Minibinder design against a Prosthecochloris sporulation related domain protein

The target is a sporulation related domain protein from Prosthecochloris.

Target sequence: MYVLRRALQALFLLSLIHLVPLLDSEAVETGEETSYASLILQYVEQDKVYLLEKLRNRVTRPAEKLLVEAVLTEDGPKAARLYQEQLSSHPDPLLDQLSRSRLRSYAKAVGAKQEKRTSAAVGSFTLQFGSFGSRSNAEEFLQRLAPHIPATIYLENGLHKVRSLEKFSNREQAERIAAGIPFNAFITAAP

Starting binder: GLSDYERRALANIERYARQLGAQDNLAGLRDVLREVAREDFSDEAKAEGRRIILRVIAEVEARQ

Predicted starting complex, target first:
């Protein structure tokens, strides 16, 4: 396994001389930008942070810029917003799955922290954007909400509730955040 | 009377309840009643929130 991965990396490096022609052969010659989507995914899979940093200076497509910046961002909430912006504003057939996977991992991690802090916290507020009888309807709404704020689905009282991942210390803070989001938000105490 | 804090909160509650009502979401409306009861509101504000939500519930039920 490890030796096979090293051999594949070596073959990939040798093909870098011809990478631009391969990408260009799939693009219309005039009016299209060179896509680095496959290369971005390879570097993410191989955990090649140095190469992603170099590639950041070469990417020109907004989807690729957002994704590379998101992957290189250490701040979880900021990275999540970048992944969400890529999905909503600049969908890309190759990059979308990575962004969704990273958002699911982020939501799971934040949900675990909130569960622990909620048992100790007092006076927290959340933004609830919808309440659904079916999970599929909540997931569809979550996709439309995703570009604007990190959010997840909570099952409570038989309802799939779409709530912000972040909790706010007071209602005024939650109101300010909600004002920038084009969906109606119910501001309520976090469990 | 109602504080400025309570007036803003009740306005938010009404907007959300009207959205749920437009969706015929009775389960969601009943859930908002539970949330209002848990708010740090005066008795007057809780009564007003309950009145708003029950009115929307009644409008939905009249259409069904």
């Amino acid at each position: 396994m490890y030796v096979l991965r090293r051999a594949l990396q070596a073959l990939f490096l040798l093909s870098l001389i011809h990478l631009v022609p391969l990408l260009d052969s799939e693009a219309v010659e005039t009016g299209e930008e060179t896509s680095y989507a496959s290369l971005i995914l390879q570097y993410v899979e191989q955990d090649k942070v140095y190469l992603l940093e170099k590639l950041r200076n070469r990417v020109t497509r907004p989807a690729e810029k957002l994704l590379v910046e998101a992957v290189l961002t250490e701040d979880g909430p900021k990275a999540a917003r970048l992944y969400q912006e890529q999905l909503s504003s600049h969908p890309d057939p190759l990059l979308d799955q990575l962004s969704r996977s990273r958002l699911r991992s982020y939501a799971k991690a934040v949900g675990a922290k909130q569960e622990k802090r909620t048992s100790a916290a007092v006076g927290s507020f959340t933004l609830q954007f919808g309440s659904f009888g079916s999970r599929s309807n909540a997931e569809e709404f979550l996709q439309r909400l995703a570009p604007h704020i990190p959010a997840t689905i909570y099952l409570e009282n038989g309802l799939h509730k779409v709530r912000s991942l972040e909790k706010f210390s007071n209602r005024e803070q939650a109101e300010r955040i909600a004002a920038g989001i084009p969906f109606n938000a119910f501001i309520t105490a976090a469990p | 009377g109602l504080s400025d804090y309570e007036r803003r909160a009740l306005a938010n509650i009404e907007r959300y309840a009207r959205q749920l009502g437009a969706q015929d979401n009775l389960a969601g409306l009943r859930d908002v009643l539970r949330e209002v009861a848990r708010e740090d509101f005066s008795d007057e504000a809780k009564a007003e929130g309950r009145r708003i939500i029950l009115r929307v519930i009644a409008e939905v039920e009249a259409r069904q």

All structures and changes in binding described here are computed, not measured.

The first round, A9R/L26K, gives a large predicted loss. Binder Ala9, in the first helix, rests against target Arg171. Arg9 gains a hydrogen bond to the backbone of target Ile187 but brings a positive charge beside Arg171, and the binder shifts. Repulsion is plausible, though L26K, away from the interface, may contribute. The starting binder remains the working design.

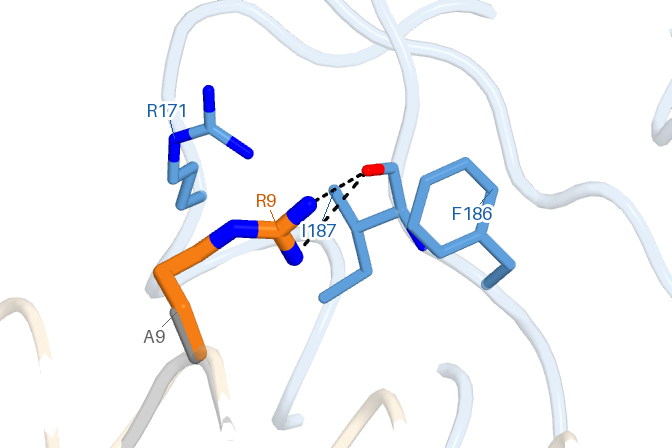
A9R with target Arg171, Phe186 and Ile187, showing the old side chain in gray, the new in orange and the target in blue. Throughout, dashed lines are the polar contacts of just the one model drawn; only those that persist from model to model count as bonds in the text.

D31P/F41M is predicted to be neutral. In the binder's second helix, Pro31 keeps the aspartate's packing on target Leu159 but gives up its hydrogen bond to Asn157 and salt bridge with Lys161. Binder residue 41 loses a glancing contact with Arg171. New packing by the first helix in the shifted pose may compensate. Neither replacement is kept.

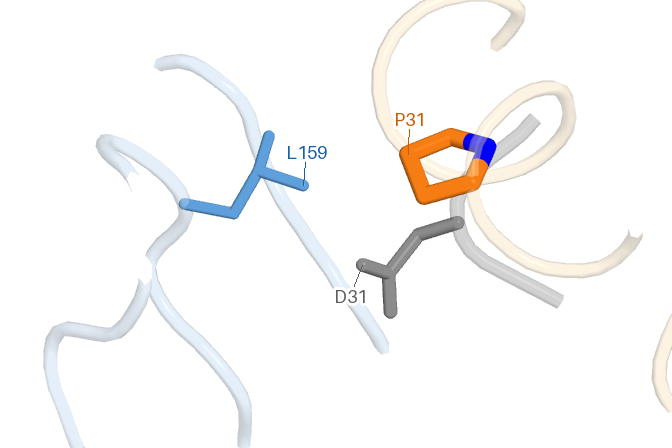
D31P with target Leu159.

With V32L comes a predicted gain. Both side chains lie against target Phe186, but the longer leucine probably covers the ring better. Nearby, binder Ile13 now packs on Phe186 and binder Tyr16 on Phe129. Leu32 enters the working design.

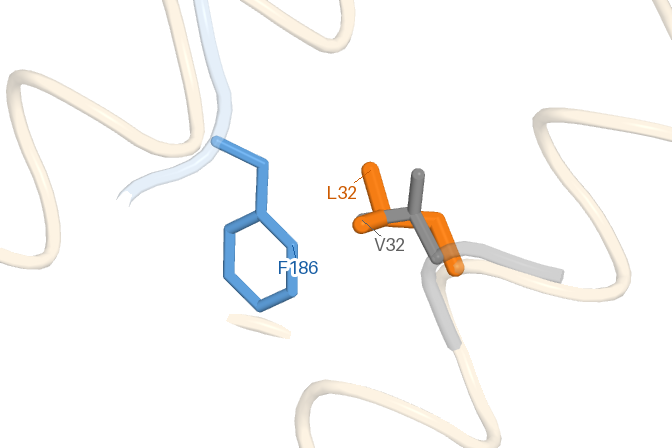
V32L with target Phe186.

Q19L is predicted to be strongly deleterious. Binder Gln19, late in the first helix, hydrogen-bonds to the backbone of target Phe129 and Asn184, whereas the variant has no reliable docked position. A bulky, branched hydrocarbon may fit poorly against this polar backbone. The replacement is dropped.

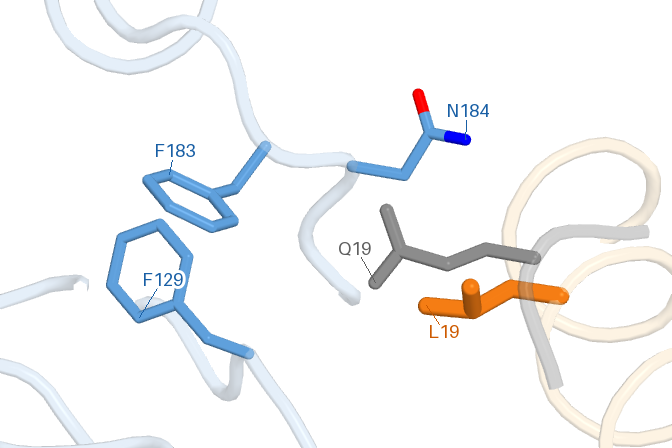
Q19L with target Phe129, Phe183 and Asn184.

For N12Q/N25D, the result is a large predicted loss. Binder Asn12 hydrogen-bonds to the backbone of target Ala185 and Ile187, and Asn25, in a binder loop, to that of Ser131. The variant cannot be placed with confidence. Glutamine may overreach, and aspartate lacks the amide's hydrogen donor, so either could be responsible. Both asparagines stay.

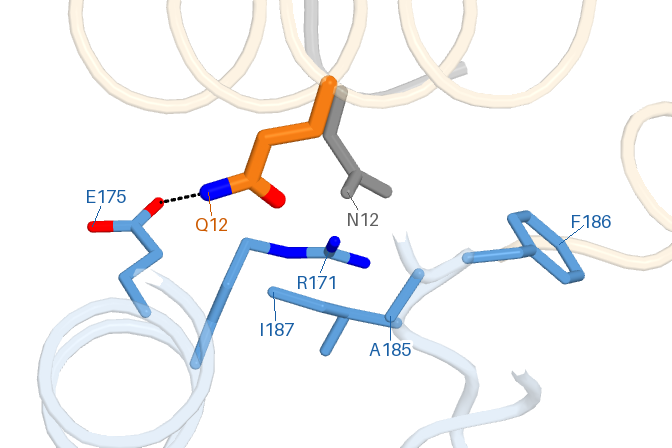
N12Q with target Ala185, Phe186 and Ile187.

Y16D also brings a large predicted loss. Binder Tyr16 hydrogen-bonds to target Gln128 and spreads over Phe129, Gly130, Ala185 and Phe186. With aspartate, no convincing complex emerges, probably because a short, charged side chain cannot cover this largely nonpolar patch. Tyrosine is retained.

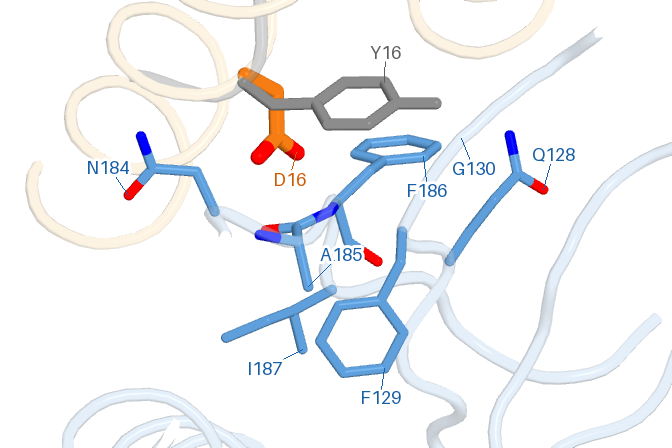
Y16D, laid onto the earlier pose, with target Gln128, Phe129, Ala185 and Phe186.

The next round, R8V/D31S, is predicted to be highly deleterious. It removes the salt bridges from binder Arg8 to target Glu172 and Glu175, and from binder Asp31 to target Lys161, leaving the pose uncertain. Since Asp31 was replaced earlier without net cost, Arg8 is the likelier source, although it is not tested alone. The pair is discarded.

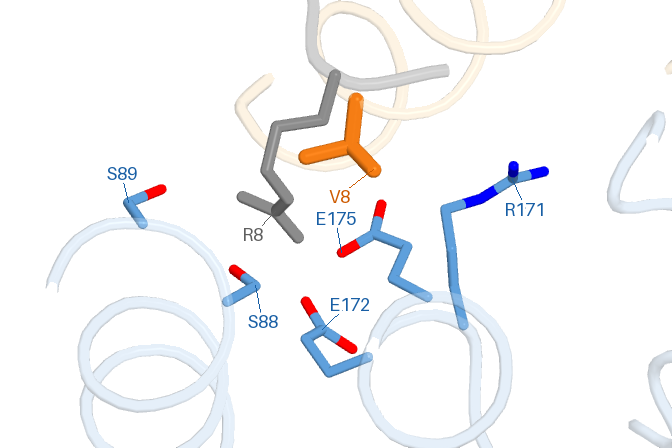
R8V, laid onto the earlier pose, with target Arg171, Glu172 and Glu175.

N25Q/E39Q produces a large predicted loss. Binder Gln25 only brushes target Ser131 and Phe132, without the asparagine's backbone hydrogen bond. In another binder loop, Gln39 keeps the glutamate's hydrogen bond to target Thr188 and reaches the Ala189 backbone, but leaves Phe186, as does binder Val36. The lost bond or the thinner packing could explain the result, and the working design is unchanged.

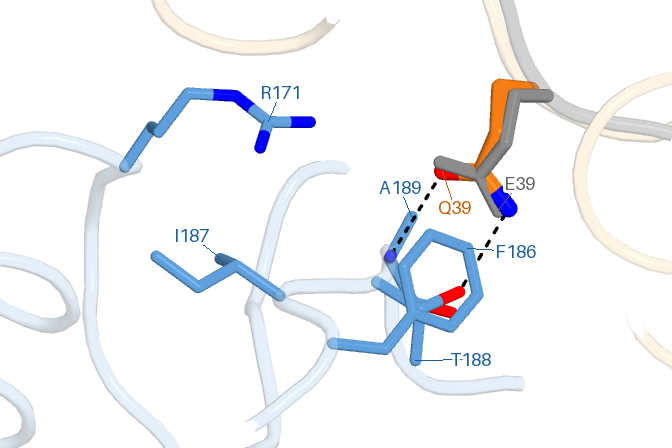
E39Q with target Phe186, Thr188 and Ala189.

Y5E/Q19A is predicted to be beneficial. Binder Tyr5 packs on and hydrogen-bonds to target Arg171; Glu5 keeps the packing and forms a salt bridge, despite lying near target Glu172. Ala19 still touches Asn184 without the glutamine's hydrogen bonds, suggesting that leucine's problem was more its shape than the missing bonds. The new charge pair may drive the gain, but the effects cannot be separated. Both are carried forward.

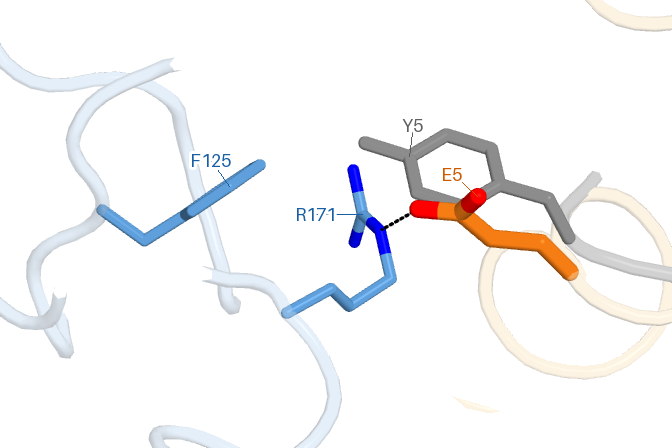
Y5E with target Phe125 and Arg171.

G28A/V56I leads to a large predicted loss. Binder Gly28, in the second helix, grazes target Ser131 and Leu159, while Val56, in the third, makes no lasting target contact. The variant has no dependable pose, and these sparse contacts do not explain why. It is set aside.

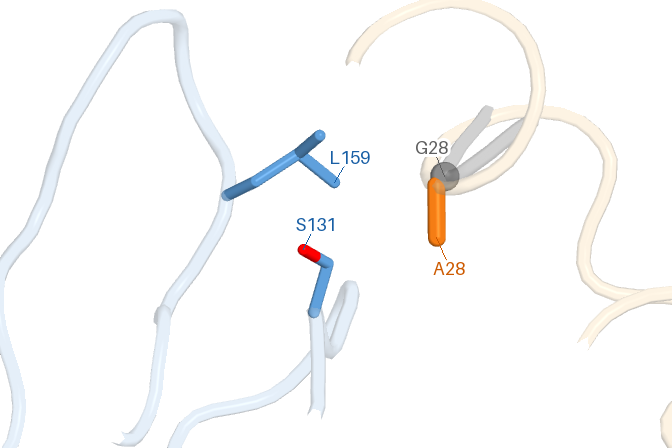
G28A, laid onto the earlier pose, with target Ser131 and Leu159.

A19M/L20P is predicted to be strongly deleterious. Binder Met19 extends the alanine's packing from target Asn184 to Phe183, but binder Asn25 loses its bond to Ser131. Residue 20 touches the target in neither form, though proline there probably distorts the first helix, so methionine cannot be judged separately. Neither is adopted.

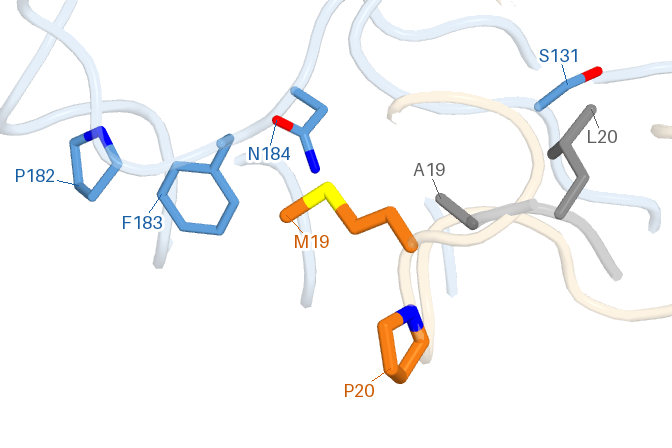
A19M/L20P with target Ser131, Pro182, Phe183 and Asn184.

From Q23F/A58E comes a large predicted loss. Neither binder position, in the first and third helices respectively, steadily contacts the target before or after, so the interface offers no clear explanation. The working design stands.

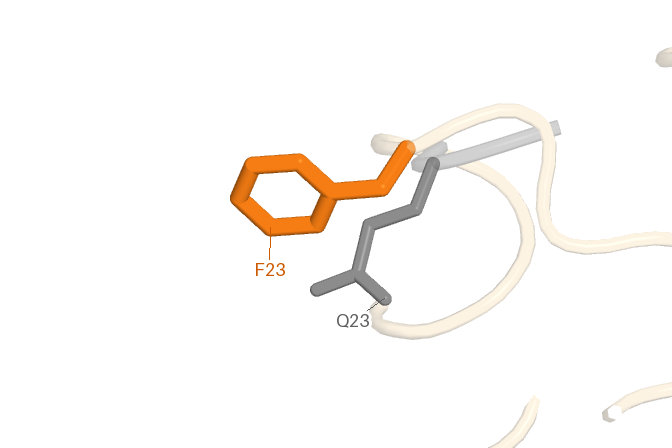
Q23F, with no target residue close enough to draw.

Q23F alone again gives a large predicted loss, so it could account for the previous round without A58E. Binder Phe23 still makes no steady target contact, yet the pose moves. The ring may disturb the binder's own packing at the end of its first helix. Gln23 stays.

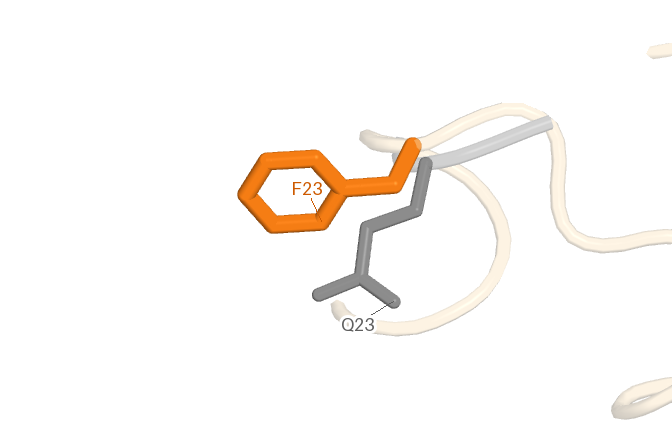
Q23F as a single replacement, with no target residue within drawing range.

A9R/A37E is predicted to be deleterious. Binder Arg9 packs on target Arg171 as alanine did, but again puts like charges together, and binder Glu5 loses its salt bridge to that residue. Position 37 stays clear of the target. Both rounds with Arg9 fit the idea that Arg171 disfavors a positive neighbor, although neither isolates it. Both replacements are dropped.

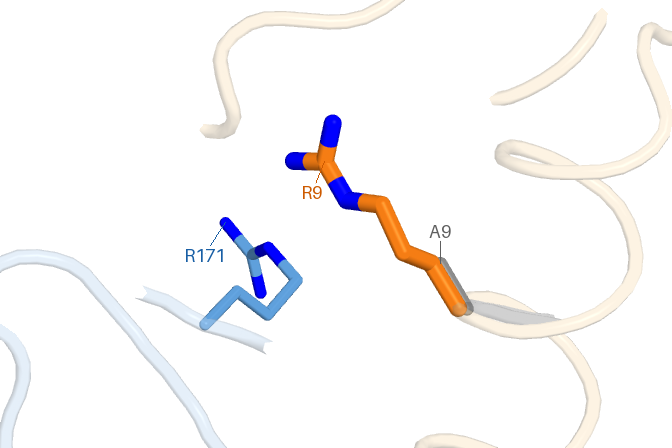
A9R, with the old binder laid onto the new pose, beside target Arg171.

G1M/G28A yields a predicted gain and is kept. The binder's first residue has no stable target contact, and Ala28 skims target Ser131 and Leu159 much as glycine did. Binder Tyr16 even loses its hydrogen bond to Gln128, so the contacts do not explain the gain. Alanine may steady the second helix, but Met1 could also matter. Ala28 is evidently tolerable here, which casts suspicion on V56I in the earlier pairing.

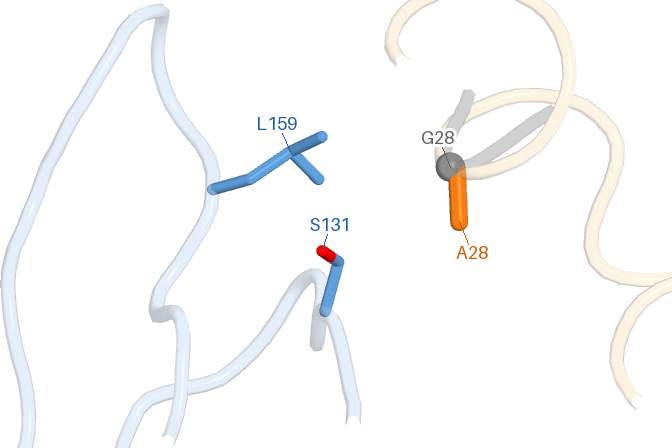
G28A with target Ser131 and Leu159.

This design is the best overall, combining G1M/Y5E/Q19A/G28A/V32L for a large predicted gain over the start, with a confidently modelled interface.

Final binder: MLSDEERRALANIERYARALGAQDNLAALRDLLREVAREDFSDEAKAEGRRIILRVIAEVEARQ

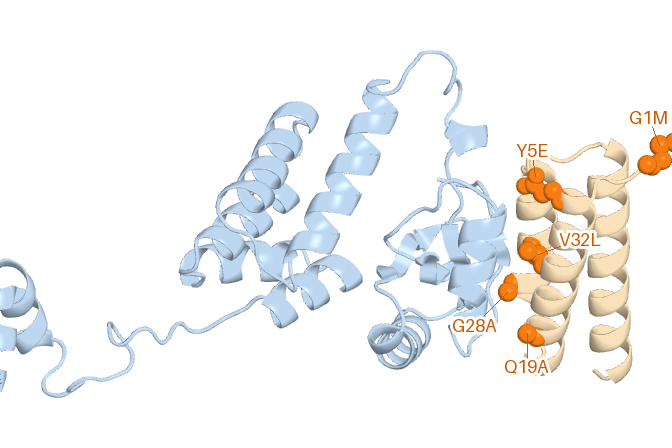
The final complex, with the target in pale blue, the binder in pale orange and side chains that differ from the start as orange spheres.

The predictions favor a hydrophobic center over target Phe186, formed by binder Ile13, an aromatic Tyr16 and leucine rather than valine at 32. Around it, the best design uses short amides, binder Asn12 and Asn25, to bond with exposed target backbone, and a small Ala19 against target Asn184.

At the edges, the models favor complementary charge: binder Glu5 and a small, neutral Ala9 at target Arg171, and binder Arg8 at Glu172 and Glu175. Binder Glu35 pairs with target Lys161 and Arg163, and binder Glu39 bonds to Thr188, while Asp31 appears more negotiable. The predictions argue against aspartate at binder position 16, leucine at 19 and phenylalanine at 23. Less certainly, since these were tried only in pairs, they also discourage arginine at 9, proline at 20, isoleucine at 56 and replacing Arg8, Asn12 or Asn25.